Reading a nanobody interface, swap by swap

The target is a DUF3572 family protein from Labrys, possibly just one domain of it. Its site is mostly helical, mixing nonpolar side chains with charged ones.

Target sequence: MFRQTAGQAAQKQRAEEIATSALGFIAADEDRLNGFFTATGLSPDEIRSAAAKPGFLASVLQHVLSDEESAASFAAENGLSPEDLQRTAFQLGIRWD

Starting nanobody: QWQLVESGGGLVQAGGSLRLSCTASGFSVSDYVVGWYRQTAGNEREWVAFIWRDGITIYADSVKGRFTISRDNAKNTVYLQMNSLKPEDTAVYYCATVFYRGSLWRIYWGQGTPVTVSS

Folding the sequences together gives this model.
């Protein structure tokens, strides 16, 4: 059985914090906010159940990273390097080119 | 008619503290997500903190551990306690509520309260 080390736990927690920041990033702008819900097809009635599912925050980050301009703006606002974003995507199991 | 009024901004020395208030009228702060944002000249507003309807809080990484968002439902007010202030925290601070209406997600903004942190 694989035992998680303190360093691995910290990296995962950091990745989740970055994904939380992605939620804040889209929520700071009406166009970003509505773009997320249009792209995912989520309605207001579905948000509570979607947010309770594992991986919701990862899906928000994946959406932000799916557009080069939004990924660059998000990274700049949060002081994140391309290496930081690659590590985060790996930790959360999301695809990022 | 909805209104959000920020207060408590001012000039403070680096390392100091300041408490911002956001008082709502026309709606209850417990019914919506309420957040704090900040803006420097020539830049987009950036998110600082949210408080959810159920009281869960989340913070931008740049302020985590230094800032605390809280809510007083009886006063219909949301607060931002800012500790260990740095010059880079200098900005106009806005509160806002995020809501769904007319088939769109909308953000309702306050007027802003300026904060200057001197070194």
């Amino acid at each position: 059985m694989f035992r998680q080390t303190a360093g691995q736990a910290a990296q995962k927690q950091r990745a989740e914090e970055i994904a939380t920041s992605a939620l804040g990033f889209i929520a700071a702008d009406e166009d970003r906010l509505n773009g997320f819900f249009t792209a995912t097809g989520l309605s207001p009635d579905e948000i509570r159940s979607a947010a309770a599912k594992p991986g919701f925050l990862a899906s928000v980050l994946q959406h932000v990273l799916s557009d080069e301009e939004s990924a660059a703006s998000f990274a700049a606002e949060n002081g994140l390097s391309p290496e930081d974003l690659q590590r985060t995507a790996f930790q959360l199991g999301i695809r990022w080119d | 008619q909805w209104q959000l009024v920020e207060s408590g901004g001012g000039l403070v020395q680096a390392g100091g503290s300041l408490r911002l208030s956001c008082t709502a009228s026309g709606f209850s702060v417990s019914d919506y997500v309420v957040g704090w944002y900040r803006q420097t000249a020539g830049n987009e507003r950036e998110w600082v903190a949210f408080i959810w309807r159920d009281g869960i809080t989340i913070y931008a990484d740049s302020v985590k551990g230094r800032f605390t968002i809280s809510r007083d439902n009886a006063k219909n007010t949301v607060y931002l306690q800012m500790n260990s202030l740095k010059p880079e925290d200098t900005a106009v601070y806005y509160c806002a509520t995020v809501f769904y209406r007319g088939s769109l997600w909308r953000i309702y903004w306050g007027q802003g309260t300026p904060v200057t942190v001197s070194s």

Every structure and every change in binding here comes from computation rather than measurement. Residues are numbered sequentially along each chain, not by an antibody scheme. All swaps are made in the binder, each time on the best design so far, called the template.

Binder Ile107, in CDR3, rests against target Ala28, Asp29 and Glu30, with a backbone hydrogen bond to Glu30. How should the I107M variant rank against the template? Below it, by prediction. No reliable bound structure emerges, but branched isoleucine may fit this spot better than long, flexible methionine.

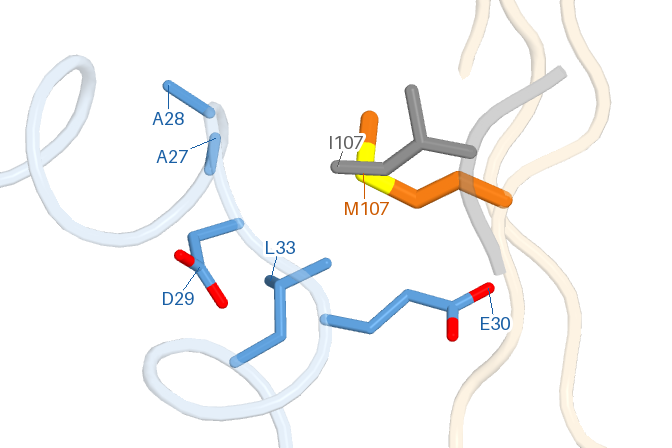
I107M, with the old side chain gray, the new one orange, and target Ala27 through Glu30 and Leu33 blue. Only one of the repeated predictions is pictured each time, with dashes for its possible hydrogen bonds; only those that persist from model to model count as bonds in the text.

Binder Phe50, in CDR2, lies against target Ala27. If we make F50D, do we lose affinity? Yes, predicted affinity falls. The variant cannot be placed with confidence; burying a charge against alanine in place of a nonpolar ring is probably costly.

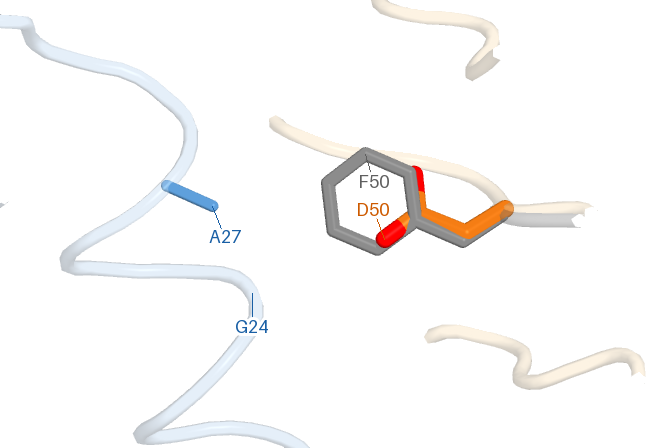
F50D, laid onto the template's pose, beside target Gly24 and Ala27.

In CDR3, Val98 grazes target Ala27 and Leu33, Tyr100 meets target Pro44, and Leu104 meets target Asn34; CDR2's Tyr59 has no steady contact. Is binding gained or reduced with Y59Q, V98Y, Y100L and L104I? Gained, in the model, and this becomes the template.

Tyr98 packs against target Ala27 and Leu33 and hydrogen-bonds to the Ala27 backbone. Leu100 keeps Pro44, Ile104 only brushes Asn34, and Gln59 stays free. Binder Tyr37 adds hydrogen bonds to the target backbone at Gly24 and Ala28. Better filling at position 98 is a plausible cause, though no swap is isolated.

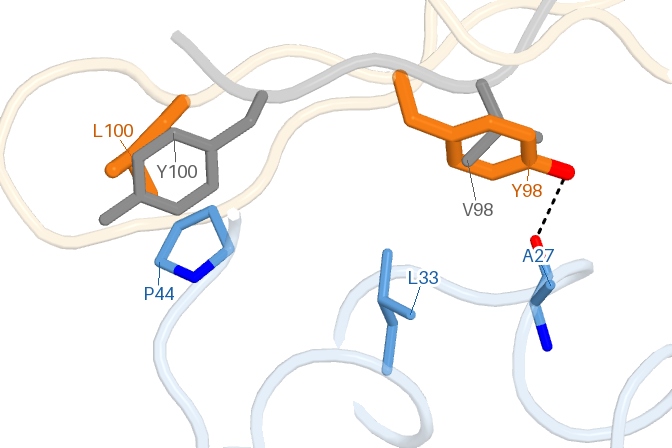
V98Y and Y100L with target Ala27, Leu33 and Pro44.

Binder Trp52, in CDR2, leans on target Ile47 and Arg48, while binder Ile58 and Ser103 skim target Thr20 and Asn34, respectively. What is the binding outcome of W52L, I58L and S103G? Predicted binding is greatly impaired, with no dependable structure. Losing tryptophan's broad ring may matter, but the other swaps could contribute.

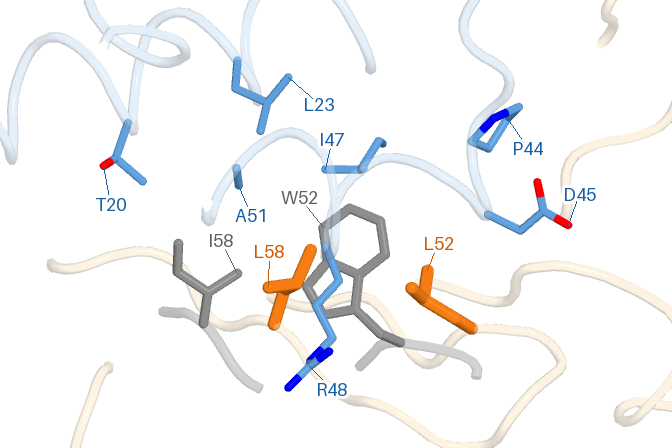
W52L and I58L with target residues including Thr20, Leu23, Ile47 and Arg48.

Binder Arg53, in CDR2, has no lasting target contact. If R53E were made, would binding suffer? No, it is predicted to improve, and the swap joins the template. Glu53 lightly touches target Arg48, and binder Trp52 gains target Ala51. Replacing a positive charge with a negative one near Arg48 probably turns repulsion into attraction.

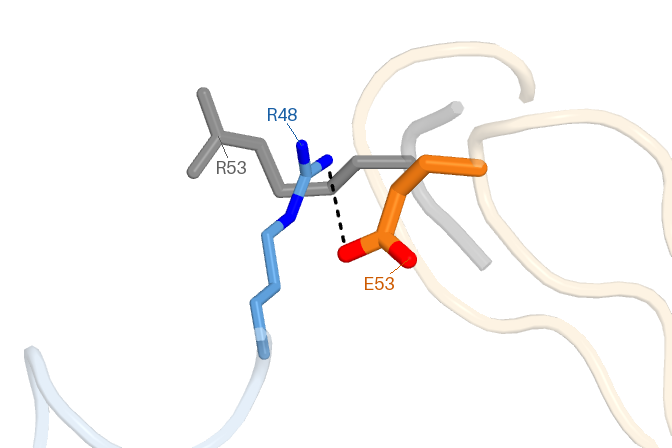
R53E beside target Arg48.

Binder Ile104 just reaches target Asn34. Where should the I104L variant rank? About level in predicted binding, so the template stays. Leucine sits more fully against Asn34 and binder Trp52 gains target Leu23, while binder Arg106 loses packing with target Glu30. These shifts may offset one another.

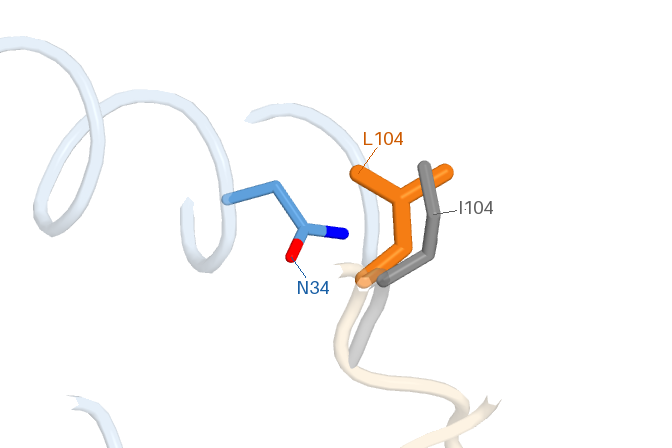
I104L beside target Asn34.

Binder Tyr98 engages target Ala27 and Leu33, and Leu100 meets target Pro44; Val29 in CDR1 and Ile56 in CDR2 lack steady partners. If we make V29L, I56R, Y98I and L100Y, do we lose affinity? No, computed affinity is roughly kept, and the template stands.

Ile98 retains only Leu33, Tyr100 keeps Pro44, and Leu29 stays free. Binder Tyr37 loses its added hydrogen bonds, and binder Glu44 its salt bridge to target Arg32. Arg56 may compensate by hydrogen-bonding to the target's Ala51 backbone and resting on Ala52.

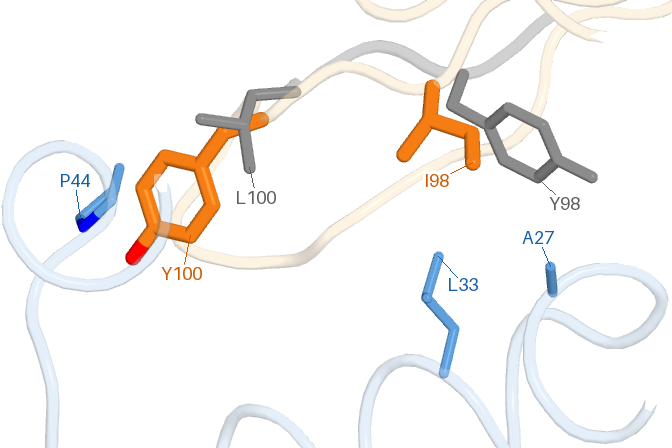
Y98I and L100Y with target Ala27, Leu33 and Pro44.

The template's Ile104 still only brushes target Asn34. Is binding gained or reduced with I104R? Neither, by prediction, and the swap is not kept. Arginine lies along Asn34 and forms a salt bridge with target Asp31. Such a pair may gain little because both charges are already well served by water.

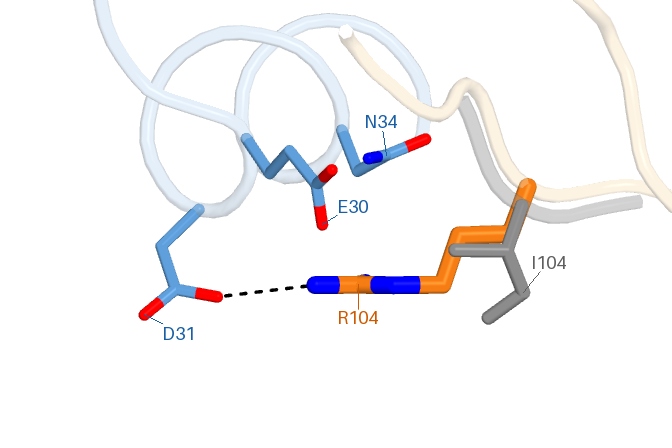
I104R with target Glu30, Asp31 and Asn34.

Binder Leu100 touches target Pro44, Arg106 forms a salt bridge with target Glu30, and Ile107 covers target Ala28 through Glu30. How does binding fare with L100F, R106F and I107Y? It is severely impaired in the model. No trustworthy arrangement results; the charge pair is necessarily gone, and the new rings may crowd CDR3.

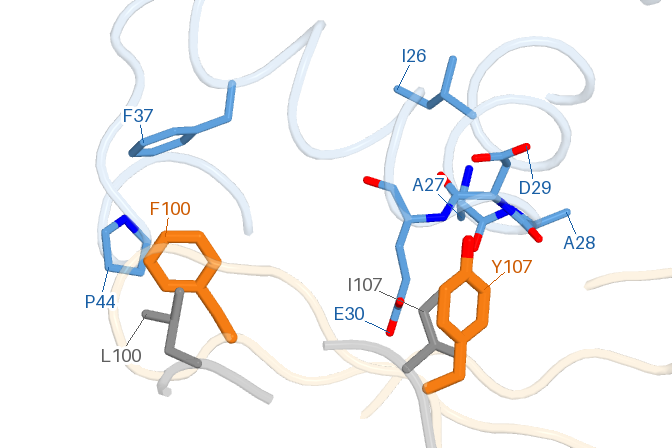
I107Y and L100F with target Ile26 through Glu30, Phe37 and Pro44.

Binder Phe50 now covers target Leu23, Gly24 and Ala27, with Tyr98 on target Ala27 and Leu33 and Leu100 on target Pro44. Would binding suffer under F50I, Y98G and L100F? Yes, predicted binding suffers badly. The new contacts are uncertain, but removing both rings around Ala27 plausibly leaves a hollow in the interface.

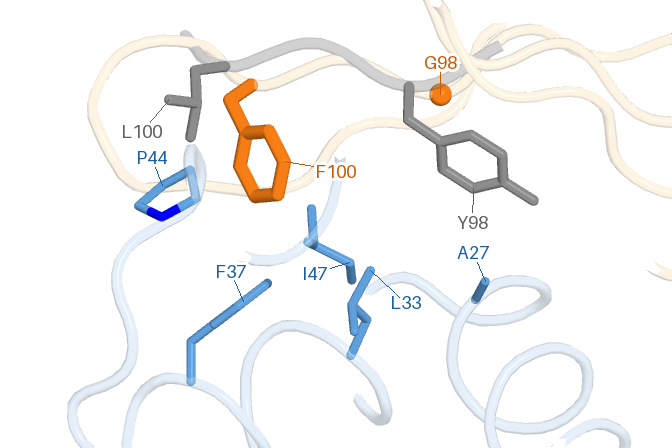
L100F and Y98G with target Ala27, Leu33, Phe37, Pro44 and Ile47.

Binder Gln59 has no steady partner, Leu100 meets target Pro44, and Ile104 grazes target Asn34. How should a variant with Q59Y, L100Y and I104L rank? Above the template in predicted binding, so it takes over.

All three positions regain their starting residues. Tyr59 brushes target Thr20, Tyr100 rests on Pro44, and Leu104 fits against Asn34, while binder Ile107 gains target Leu33. Since I104L alone is neutral, one or both tyrosines may be responsible; aromatic rings often pair well with proline.

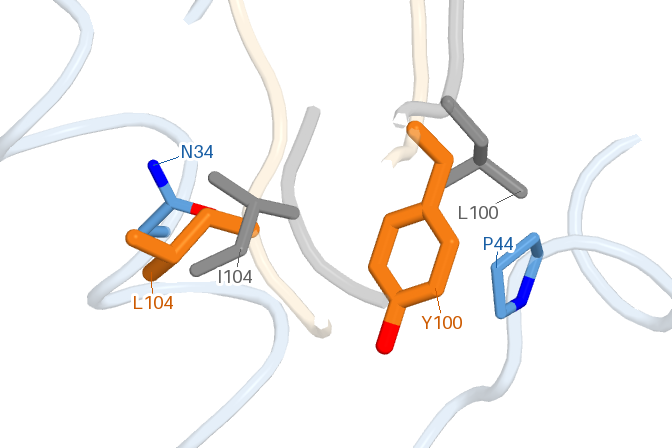
L100Y and I104L with target Asn34 and Pro44.

Binder Leu104 lies against target Asn34. If we make L104N, do we lose affinity? No, predicted affinity is about the same, and the template keeps leucine. Asparagine scarcely reaches Asn34, which suggests that this side-chain contact contributes little.

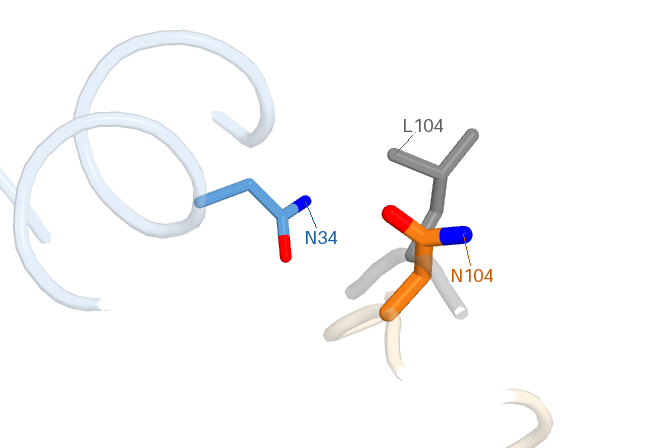
L104N beside target Asn34.

Binder Asp54 and Arg106 form salt bridges with target Arg48 and Glu30, respectively, and Tyr100 covers target Pro44. Is binding gained or reduced with D54E, Y100L and R106P? Sharply reduced, by prediction, with no reliable placement. Earlier templates accommodate Leu100, so suspicion falls on the others: proline removes a charge and constrains the CDR3 backbone, while glutamate may overreach Arg48.

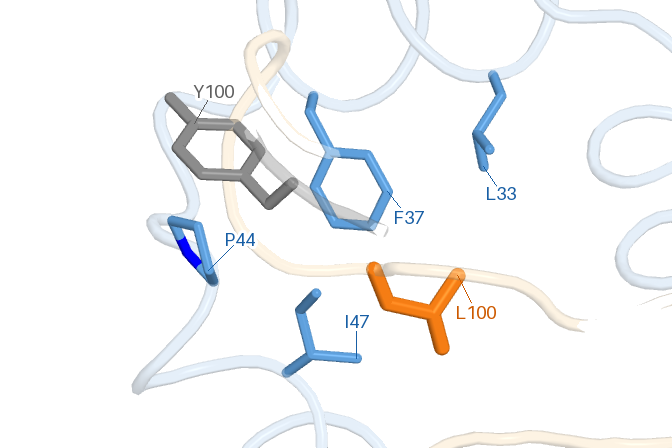
Y100L, laid onto the template's pose, with target Leu33, Phe37, Pro44 and Ile47.

Binder Phe50 spans target Leu23, Gly24 and Ala27, Asp54 pairs with target Arg48, and Leu104 meets target Asn34. What is the outcome of F50Y, D54Y and L104R? Much weaker modelled binding. Tyr50 keeps only Leu23, Tyr54 has no steady contact, and Arg104 pairs with target Asp31. Arg104 is tolerated in an earlier variant, so the likelier causes are the lost Arg48 bridge and an awkward hydroxyl at position 50.

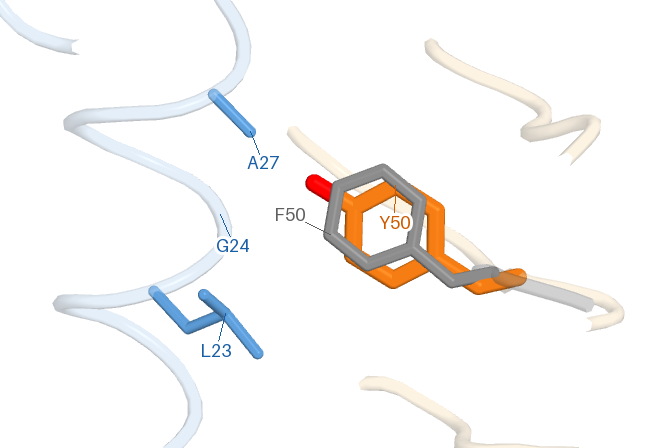
F50Y with target Leu23, Gly24 and Ala27.

Binder Phe50 and Tyr98 converge on target Ala27, and Tyr100 sits on target Pro44. If F50S, Y98E and Y100M were made, would binding suffer? Yes, the predicted loss is large. No convincing complex is obtained, probably because the variant strips away aromatic packing and brings a charge to a nonpolar patch.

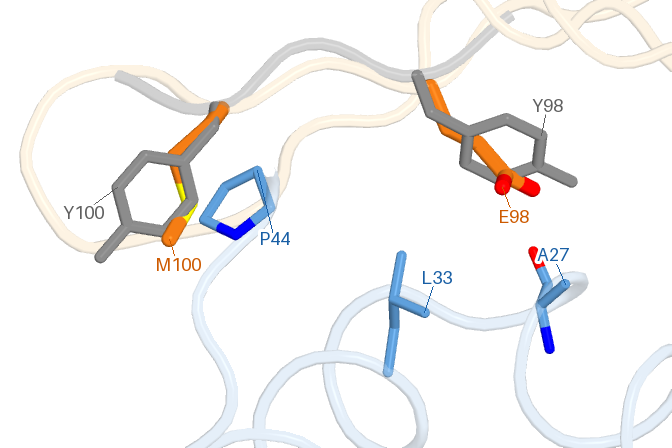
Y98E and Y100M with target Ala27, Leu33 and Pro44.

Binder Trp105 nestles among target Leu33, Phe37, Pro44 and Ile47, while Tyr98 bonds to the target's Ala27 backbone and Tyr100 shares Pro44. How should a variant with Y98V, Y100I and W105Y rank? Far below the template, as computed.

Val98 merely grazes Leu33, Ile100 keeps Pro44, and Tyr105 holds most of the pocket and packs against target Asn34 but misses Ile47. Binder Tyr37 loses its bonds to target Gly24 and Ala28, as in the Ile98 variant. The smaller side chains probably underfill the site.

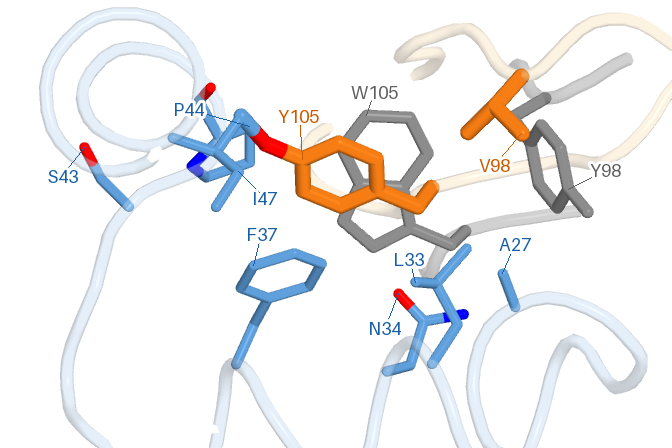
W105Y and Y98V with target residues including Ala27, Leu33, Phe37, Pro44 and Ile47.

Binder Asp54 pairs with target Arg48, Ile58 skims target Thr20 and Leu23, and Tyr100 covers target Pro44; CDR1's Asp31 has no steady contact. If we make D31E, D54N, I58T and Y100R, do we lose affinity? Yes, predicted affinity falls steeply. Without a dependable structure the cause is unclear, but neutralising Asp54 and placing a charge by Pro44 could both hurt.

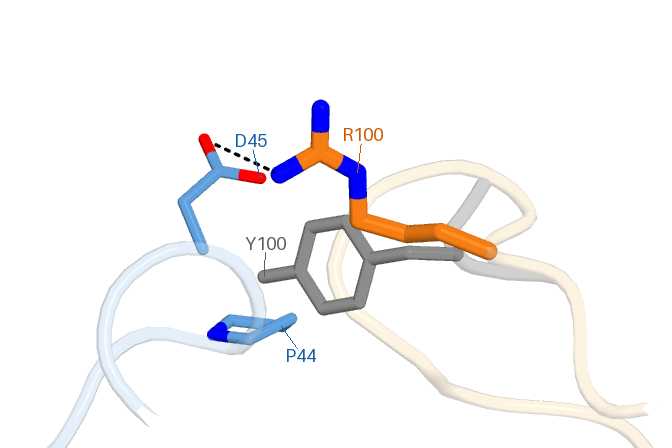
Y100R with target Pro44 and Asp45.

The best design overall is the template that regains Tyr59, Tyr100 and Leu104. It differs from the start only by R53E and V98Y, yet its predicted binding is far better. Its interface is modelled with moderate confidence.

Final nanobody: QWQLVESGGGLVQAGGSLRLSCTASGFSVSDYVVGWYRQTAGNEREWVAFIWEDGITIYADSVKGRFTISRDNAKNTVYLQMNSLKPEDTAVYYCATYFYRGSLWRIYWGQGTPVTVSS

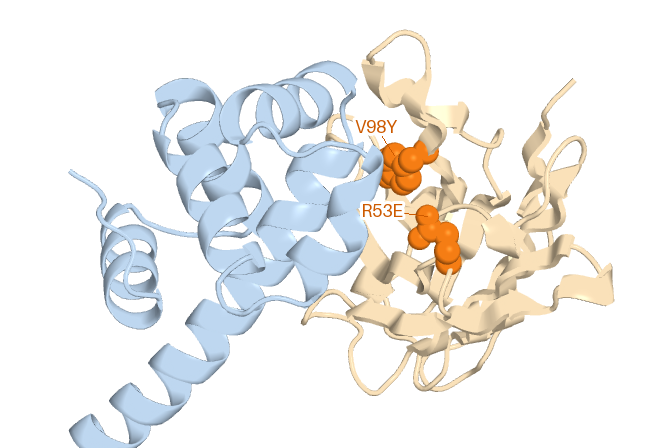
The final complex, with the target pale blue, the binder pale orange, and the R53E and V98Y side chains as orange spheres.

The predictions favor aromatic side chains over this target's nonpolar helical surface. Binder Phe50 covers target Leu23, Gly24 and Ala27, and Trp105 fills the pocket of target Leu33, Phe37, Pro44 and Ile47. Binder Trp47, Trp52 and Tyr100 extend that cover, while Tyr98 and framework Tyr37 combine packing with hydrogen bonds to the target backbone. At binder position 107, isoleucine is preferred to methionine.

Around this core, the predictions favor complementary charges: acidic binder residues at 53 and 54 near target Arg48, and Arg106 facing target Glu30. Binder position 104 is permissive, accepting leucine, isoleucine, arginine or asparagine. Avoid aspartate at 50 and a positive charge at 53. Shrinking the core rings or breaking the salt bridges at 54 and 106 also looks risky, though that evidence comes from swaps made in combination.